Student: The target is a bacterial transcriptional regulator of the ArsR family: MDAAEAIAEKADIAADFMSGLANVHRLRILCELAQGERSVTAIIEATGIAQTSVSQHLAKLKKEGIVDFRREHRTLHYFIADPAVVDIMAILYTKFCKA

The starting antibody Fv has these heavy and light chains: VH: DVQLQESGPSLVKPSQTLSLTCSVTGDVSKVVKLSWIRKFPGNRLEYMGFVLGMGQKYYNPSLKSRISITRDTSKNQYYLDLNSVTTEDTATYYCANLLYGYWGQGTLVTVSA VL: DIVLTQSPATLSVTPGNSVSLSCRASQSVDSALHWYQQKSHESPRLLIKYASILQSGIPSRFSGSGSGTDFTLSINSVETEDFGMYFCQQSKTYPLTFGGGTKLEIK

Predicted structure:
């Protein structure tokens, strides 16, 4: 099966995955996480997004397997857990953010 | 097309730091993520970690903070440092972009007294 | 870590015959399983991405199948240039891991 045939067979799954990423606040959160692990507080401070919105987006991303966290004492440190999303964020950074 | 090339010493003494360079030539803008992988005698491959152009780094926990992966974007070079080596770190070391399947030729590093 | 177990460790085949190489994951990797070929003194060569997607420039006699935990690389009508090591690699979770390899050799 070549790449074009494989993508066509999985297009609705791929579209759902892409729609999970296609949100300005989620992309800003992922951009922060692409720079390193972050606590929720650090994400809020870096993005300016309201705490409840950050928490809701992180929960959605975690449910989809895109992010995960490790616990250090009482603090959760989030990171991008999906290697495909790491690659996507690197491409987006190069295309839109690199001078 | 992108070319990756590892360089560095082929012999390192135990307890020293193993330091390697990956040089990227050709269409360097395509290499936005650089990984290091090593192959031990007996053909076992181990993923060591990566660095992104935007700063994120990942290190395999098996290396227990002995590892550092860095970059110099002005020189299109990436670096691997592995501290406190033992003979068990003898391996062929590769730099790679796994997304597109670009691999360097690999460099054998022997750790021996 | 996700362990990838490849079998058999060595596979002897007469050119012209077909073979299948197995890779089993210790937990589901969905379709995030990739296949490489490595010949002596060469770098790994990417053959198949995401279980079944044949890479550009790879002969059509190579194909991949499977999902979840059980994956197969198939080579129809093996040619002399196909002998060497074959590795599977998962990209579902970090750390990325590789299988122990299957050596394909002439019978």
């Amino acid at each position: 099966m070549d790449a074009a045939e494989a993508i066509a067979e999985k297009a609705d799954i791929a579209a759902d995955f892409m729609s999970g990423l296609a949100n300005v606040h989620r992309l800003r959160i992922l951009c922060e996480l692409a720079q390193g692990e972050r606590s929720v507080t650090a994400i809020i401070e870096a993005t300016g997004i309201a705490q409840t919105s950050v928490s809701q987006h992180l929960a959605k991303l975690k449910k989809e397997g895109i992010v995960d966290f490790r616990r250090e004492h009482r603090t959760l440190h989030y990171f991008i857990a999906d290697p495909a999303v790491v690659d996507i964020m690197a491409i987006l950074y190069t295309k839109f953010c690199k001078a | 097309d992108v070319q990756l090339q590892e360089s560095g010493p082929s012999l390192v003494k135990p307890s020293q730091t193993l330091s390697l360079t990956c040089s990227v030539t050709g269409d360097v803008s395509k290499v936005v993520k650089l990984s290091w992988i090593r192959k031990f005698p007996g053909n076992r491959l181990e993923y060591m970690g990566f660095v992104l152009g935007m700063g994120q780094k990942y290190y395999n926990p098996s290396l227990k903070s002995r590892i550092s992966i860095t970059r110099d974007t002005s020189k299109n070079q990436y670096y691997l440092d592995l501290n406190s080596v033992t003979t068990e770190d003898t391996a062929t070391y590769y730099c790679a972009n796994l997304l597109y399947g670009y691999w360097g030729q690999g460099t054998l590093v022997t750790v021996s007294a | 870590d996700i362990v990838l177990t490849q079998s058999p460790a060595t596979l002897s085949v007469t050119p012209g015959n077909s073979v299948s190489l197995s890779c089993r994951a210790s937990q589901s990797v969905d379709s995030a399983l990739h296949w490489y070929q490595q010949k002596s003194h060469e770098s790994p060569r990417l053959l198949i991405k995401y279980a079944s997607i044949l890479q550009s420039g790879i002969p059509s006699r190579f194909s991949g199948s499977g999902s979840g935990t059980d994956f197969t690389l198939s080579i129809n009508s093996v040619e002399t240039e196909d002998f060497g090591m074959y590795f599977c690699q998962q990209s579902k979770t970090y750390p990325l891991t590789f299988g122990g390899g299957t050596k394909l050799e002439i019978k």

Where do they meet?

Tutor: Mainly on a helical surface that includes the target's Ala34, Pro83, Val86, Asp87, Ala90 and Tyr93. Every structure and binding outcome here is computed, not measured. Numbering is sequential along each chain. Antibody residues are marked heavy or light, and the rest are the target's. Each mutant is built on, and compared with, the baseline: the best design so far.

Student: Heavy Phe50, in CDR-H2, rests against Val86. Is the binder improved by heavy Phe50 to Tyr?

Tutor: It appears not; predicted binding is about the same, so Phe stays. Tyr keeps the contact, suggesting that either ring serves.

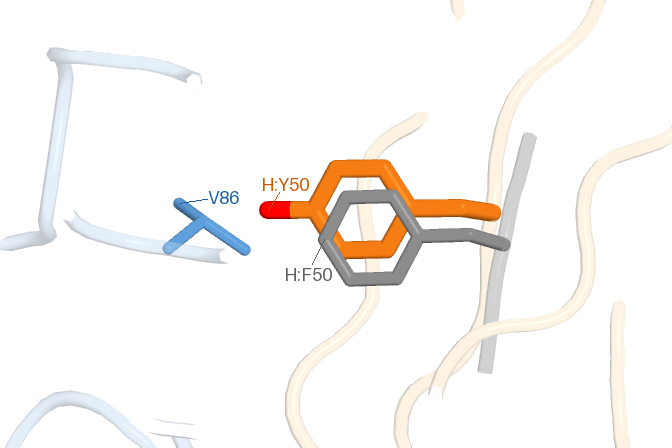
Heavy Phe50 to Tyr beside Val86, with the old side chain gray, the new one orange and target residues blue. Here and below, any dashes link polar atoms that lie close in one sampled model; the text follows the consensus of the predictions, so the two can differ.

Student: Heavy Gln56 touches Ala34 and Gln35, with a backbone hydrogen bond to Ala34. I wonder whether heavy Gln56 to Met weakens binding.

Tutor: It is predicted to be stronger, in fact, and becomes the baseline. Met keeps the hydrogen bond and trades Gln35 for Ile80 and Val86. Its flexible, nonpolar chain probably suits those hydrophobic neighbors.

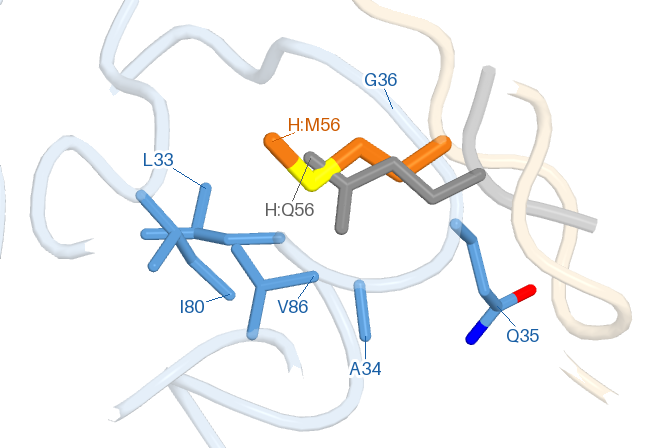
Heavy Gln56 to Met near Ala34, Ile80 and Val86.

Student: Heavy Met54 touches Ala34 and Tyr93; light Tyr94, in CDR-L3, touches Pro83 and Val86. Change both to Phe: better, worse or tie?

Tutor: Worse, by prediction. Both keep their partners and light Phe94 adds Ala81, but heavy Leu52 loses Ala34. Neither mutation can be singled out.

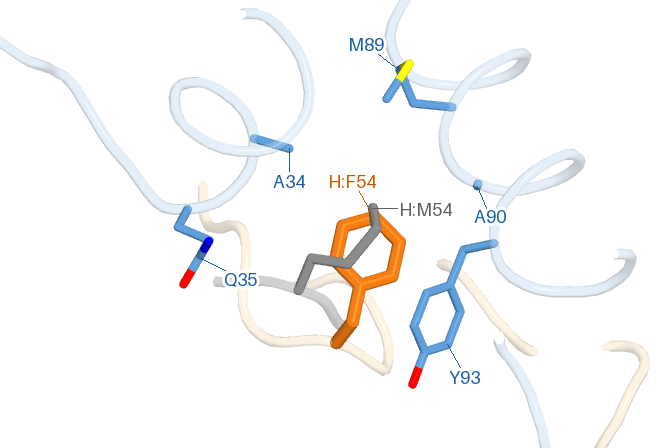
Heavy Met54 to Phe near Ala34 and Tyr93.

Student: Heavy Lys33, in CDR-H1, touches Val86 and forms a salt bridge with Asp87; heavy Gly53 has no steady contact. Does heavy Lys33 to Thr with heavy Gly53 to Leu beat the baseline?

Tutor: Yes, it is predicted stronger, and both carry forward. Heavy Thr33 only grazes Val86 and Ala90, heavy Leu53 lies against Tyr93, and heavy Ser29 reaches Lys98. The new packing may outweigh the lost salt bridge, though the credit cannot be divided.

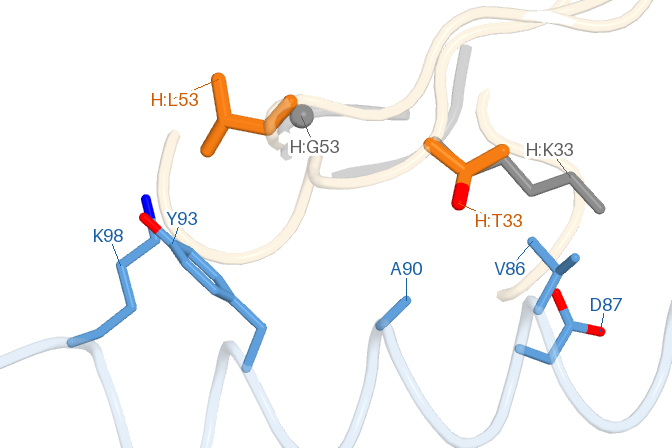
Heavy Lys33 to Thr and heavy Gly53 to Leu near Val86, Asp87 and Tyr93.

Student: Heavy Leu52 contacts Ala34 and Val86. If we change it to Phe, do we lose affinity?

Tutor: No, we gain predicted affinity, making this the baseline. Phe also reaches Met89 and Ala90, probably covering the hydrophobic patch more fully. Heavy Ser29 gains a hydrogen bond to Lys98, and heavy Met54 meets Gln35.

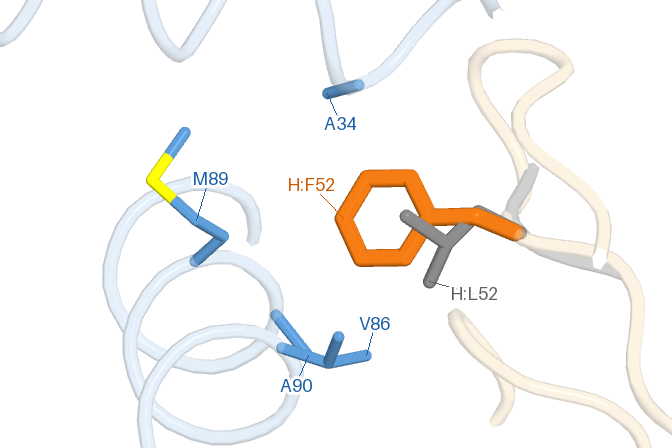
Heavy Leu52 to Phe among Ala34, Val86, Met89 and Ala90.

Student: Heavy Phe50 still leans on Val86. Does heavy Phe50 to Gln help?

Tutor: It appears not; modelled binding worsens. Gln hardly reaches Val86, and heavy Ser29 loses Lys98. A polar amide is probably a poor substitute for a ring against valine.

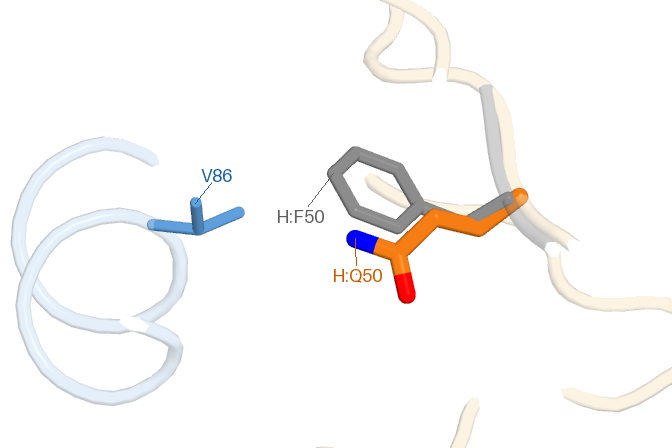
Heavy Phe50 to Gln beside Val86.

Student: Light Thr93 grazes Pro83, while light Tyr94 covers Ala81, Pro83 and Val86. Would light Thr93 to Ile with light Tyr94 to Lys make a weaker binder?

Tutor: Yes, far weaker in the predictions. Light Ile93 still grazes Pro83. Light Lys94 hydrogen-bonds to the Ile80 backbone but loses Ala81 and Val86. That lost packing is a plausible cause, though neither mutation is isolated.

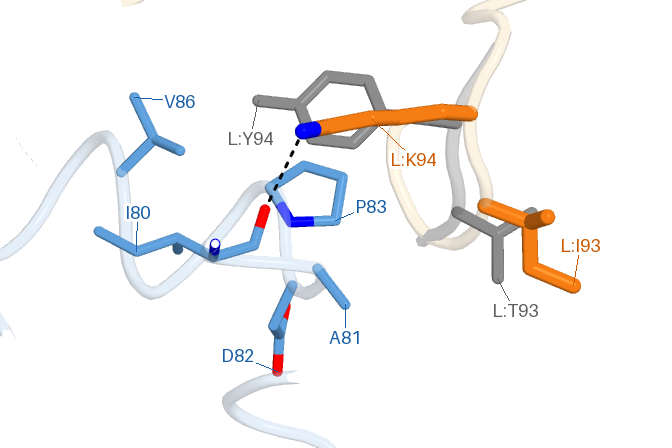
Light Tyr94 to Lys and light Thr93 to Ile near Ile80, Pro83 and Val86.

Student: Heavy Gly55 brushes Ala34, Gln35 and Gly36. How would you tag heavy Gly55 to Tyr?

Tutor: Worse, as computed. Tyr meets Gln35, but heavy Met54 loses Ala34, Gln35 and Tyr93. The loop may need glycine's small size or backbone freedom to position that neighbor.

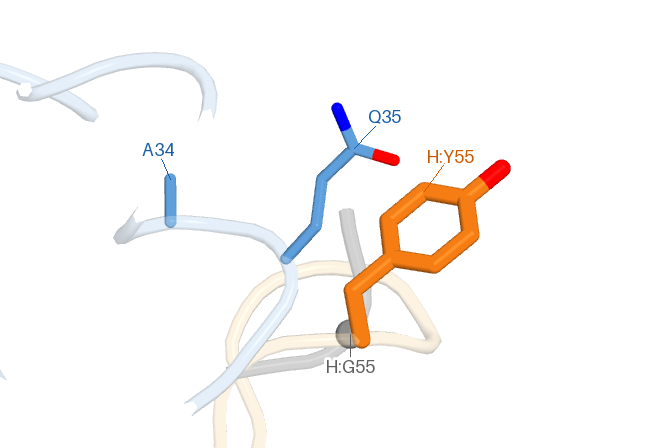
Heavy Gly55 to Tyr beside Ala34 and Gln35.

Student: Heavy Phe52 spans Ala34, Val86, Met89 and Ala90, and light Tyr94 spans Ala81, Pro83 and Val86. Is heavy Phe52 to Leu with light Tyr94 to Phe stronger than the baseline?

Tutor: No, it is predicted weaker. Light Phe94 keeps its partners, while heavy Leu52 gives up Met89 and Ala90. Undoing the earlier gain could explain the result by itself.

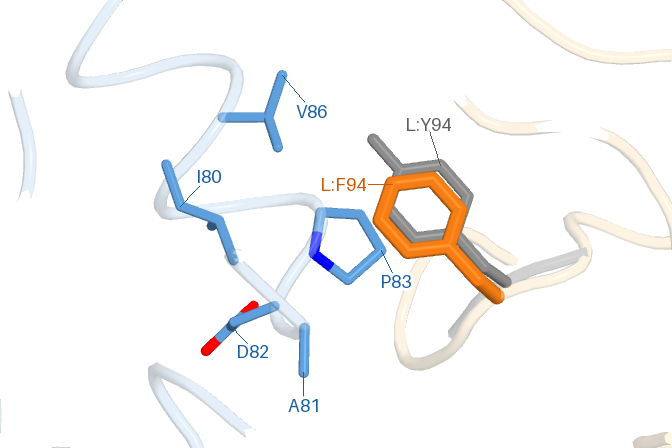
Light Tyr94 to Phe near Ala81, Pro83 and Val86.

Student: Heavy Thr33 just brushes Val86 and Ala90. Do we lose affinity with heavy Thr33 to Arg?

Tutor: Yes, predicted affinity falls sharply. Arg forms a salt bridge with Asp87, while light Tyr94 loses Ala81. Perhaps a long, charged side chain fits poorly here, costing more than the bridge returns.

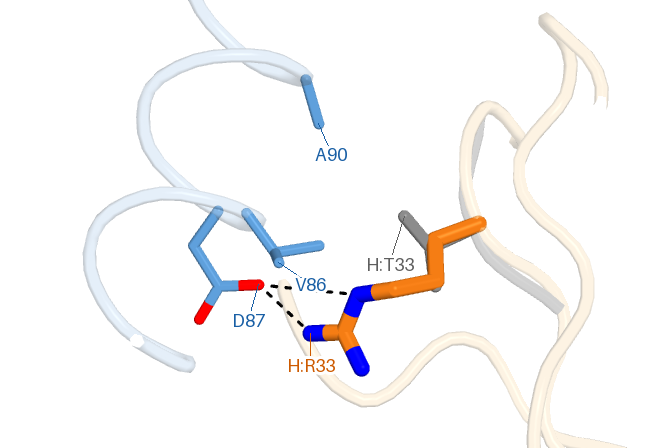
Heavy Thr33 to Arg near Val86, Asp87 and Ala90.

Student: Take heavy Gly55, skimming Ala34 through Gly36, to Asn, and light Tyr94, on Ala81, Pro83 and Val86, to Trp. Is that an improvement?

Tutor: It appears not; predicted binding is much worse. Heavy Asn55 grazes Gln35, and light Trp94 holds only Pro83. Heavy Met54 loses Ala34, and heavy Ser29 loses Lys98. Added bulk at either position could be responsible.

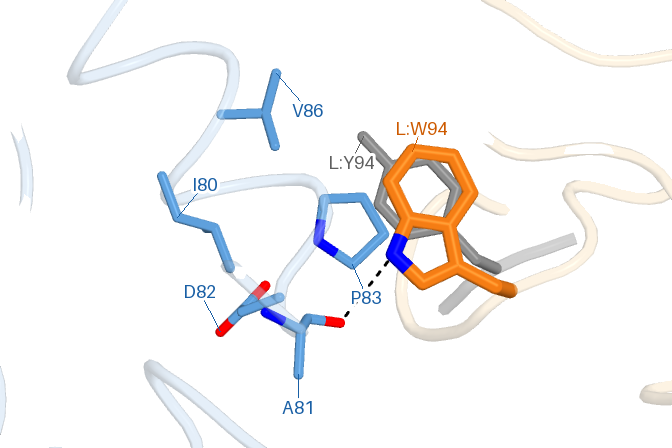
Light Tyr94 to Trp near Ala81, Pro83 and Val86.

Student: Might heavy Phe52 to Val, replacing the ring on Ala34, Val86, Met89 and Ala90, weaken binding?

Tutor: Yes, a weaker binder is predicted. Val only skims Ala34 and Val86, and seems too short for this patch. Heavy Ser29 swaps its Lys98 hydrogen bond for one with Thr94.

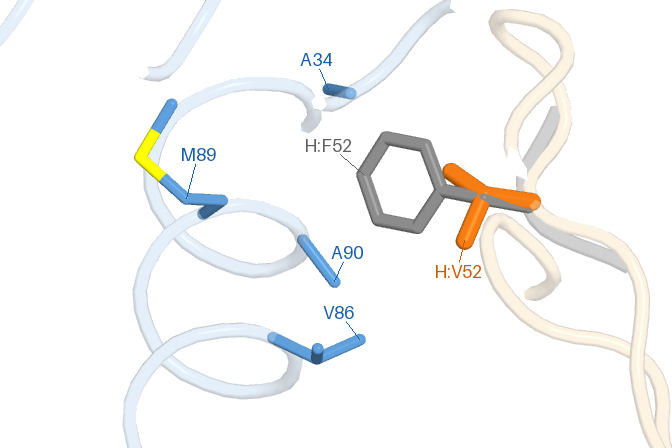
Heavy Phe52 to Val among Ala34, Val86, Met89 and Ala90.

Student: Heavy Leu99, in CDR-H3, rests on Asp87, and light Ser91 grazes Pro83. Tag heavy Leu99 to Ile with light Ser91 to Thr.

Tutor: Worse, the predictions say. The contacts are unchanged and do not explain it.

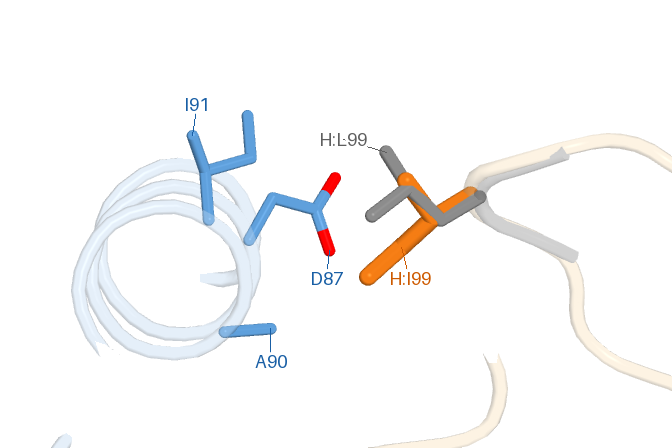
Heavy Leu99 to Ile near Asp87, Ala90 and Ile91.

Student: Heavy Met56 touches Ala34, Ile80 and Val86. Is heavy Met56 to Phe stronger than the baseline?

Tutor: No, it is computed to be far weaker. Phe keeps Ala34, the backbone hydrogen bond and Ile80, and adds Gly36 and Phe79, but loses Val86. A rigid ring apparently cannot follow methionine's path.

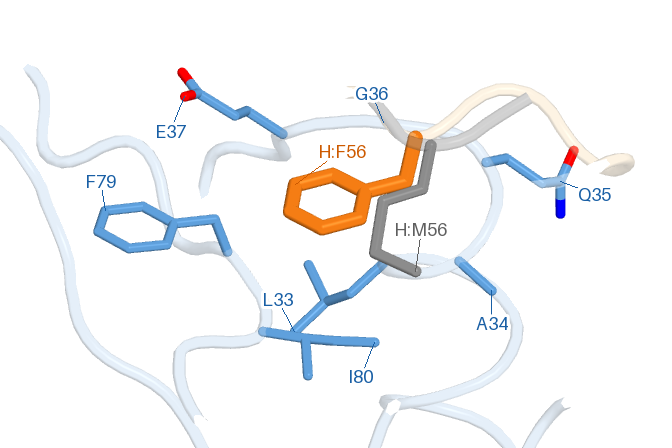
Heavy Met56 to Phe near Ala34, Gly36, Phe79 and Ile80.

Student: Suppose heavy Met56, on Ala34, Ile80 and Val86, returns to Gln, and light Lys92, grazing Asp82 and Pro83, becomes Glu. Do we lose affinity?

Tutor: Yes, predicted affinity drops steeply. Heavy Gln56 keeps Ala34 and hydrogen-bonds to the Ile80 backbone, but its packing against Ile80 and Val86 is gone. Light Glu92 grazes only Pro83 and may be repelled by Asp82. Both could contribute.

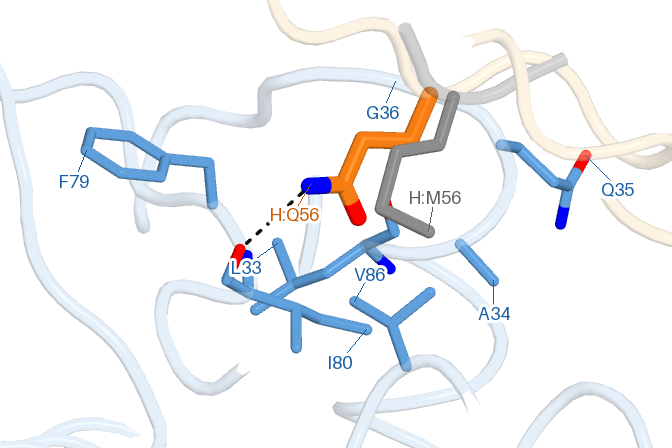
Heavy Met56 to Gln near Ala34, Ile80 and Val86.

Student: Light Thr93 has only a glancing contact with Pro83. Is the binder improved by light Thr93 to Ser?

Tutor: It appears not; predicted binding is essentially level, and the baseline stands. Ser grazes Pro83 too, so the methyl group probably matters little.

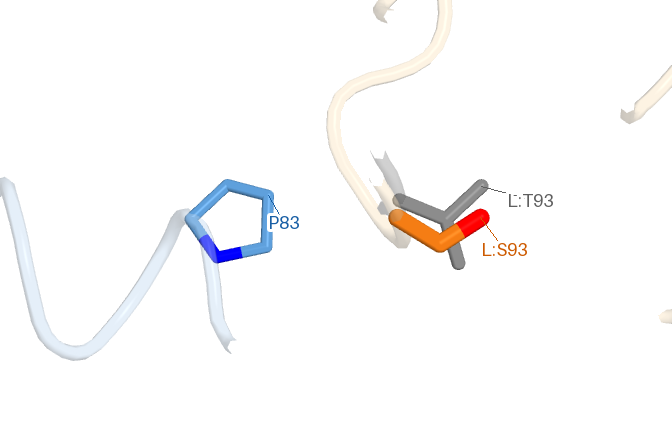
Light Thr93 to Ser beside Pro83.

Student: I wonder whether heavy Met56 to His weakens binding, given methionine's contacts with Ala34, Ile80 and Val86.

Tutor: Yes, it is modelled as weaker. His retains Ala34 and the backbone hydrogen bond but loses Ile80 and Val86. Every residue tried here makes that bond, so side-chain fit probably separates them.

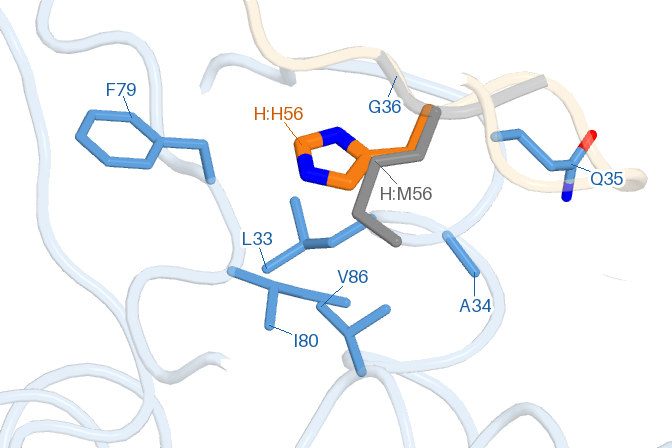
Heavy Met56 to His near Ala34, Ile80 and Val86.

Student: Heavy Phe50 sits on Val86, and light Ser91 brushes Pro83. Change both to Asn: better, worse or tie?

Tutor: Far worse, by prediction. Light Asn91 gains a hydrogen bond to Asp87, but heavy Asn50 has no steady contact. Losing the ring probably hurts, as with Gln, though the light mutation may share the blame.

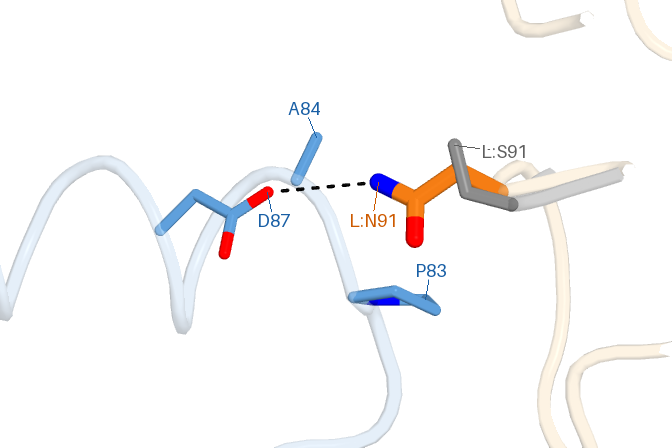
Light Ser91 to Asn near Pro83 and Asp87.

Student: Which design is best overall?

Tutor: The one carrying heavy Lys33 to Thr, Leu52 to Phe, Gly53 to Leu and Gln56 to Met. Its predicted binding is far better than the start's, with moderate confidence in the modelled interface.

Its sequences are: VH: DVQLQESGPSLVKPSQTLSLTCSVTGDVSKVVTLSWIRKFPGNRLEYMGFVFLMGMKYYNPSLKSRISITRDTSKNQYYLDLNSVTTEDTATYYCANLLYGYWGQGTLVTVSA VL: DIVLTQSPATLSVTPGNSVSLSCRASQSVDSALHWYQQKSHESPRLLIKYASILQSGIPSRFSGSGSGTDFTLSINSVETEDFGMYFCQQSKTYPLTFGGGTKLEIK

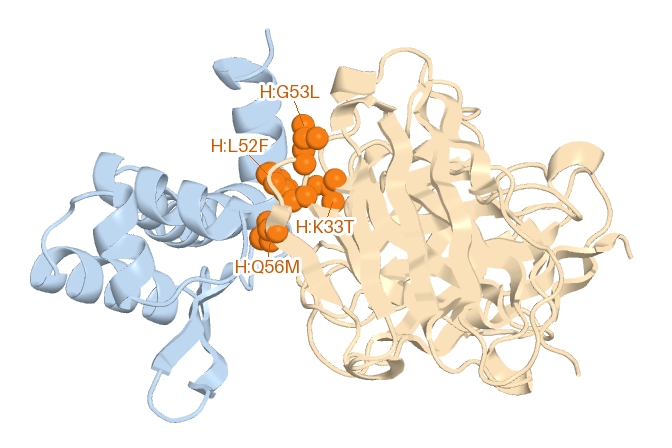
The final complex, with the target pale blue, the binder pale orange and side chains that differ from the start as orange spheres.

Student: So what does this target want from a binder?

Tutor: The predictions favor hydrophobic packing around Val86, largely from CDR-H2: an aromatic ring at heavy 50, Phe at heavy 52 reaching Met89 and Ala90, and flexible Met at heavy 56 reaching Ile80 while its backbone bonds to Ala34. Heavy Gly55 is best left alone, and heavy 33 prefers small Thr to Arg.

Heavy Leu53 and Met54 against Tyr93, heavy Leu99 against Asp87, and light Tyr94 over Pro83 also look worth keeping, though they were only changed in pairs. The predictions argue against rings at heavy 56, smaller residues at heavy 52, and giving up nonpolar packing for a hydrogen bond or salt bridge.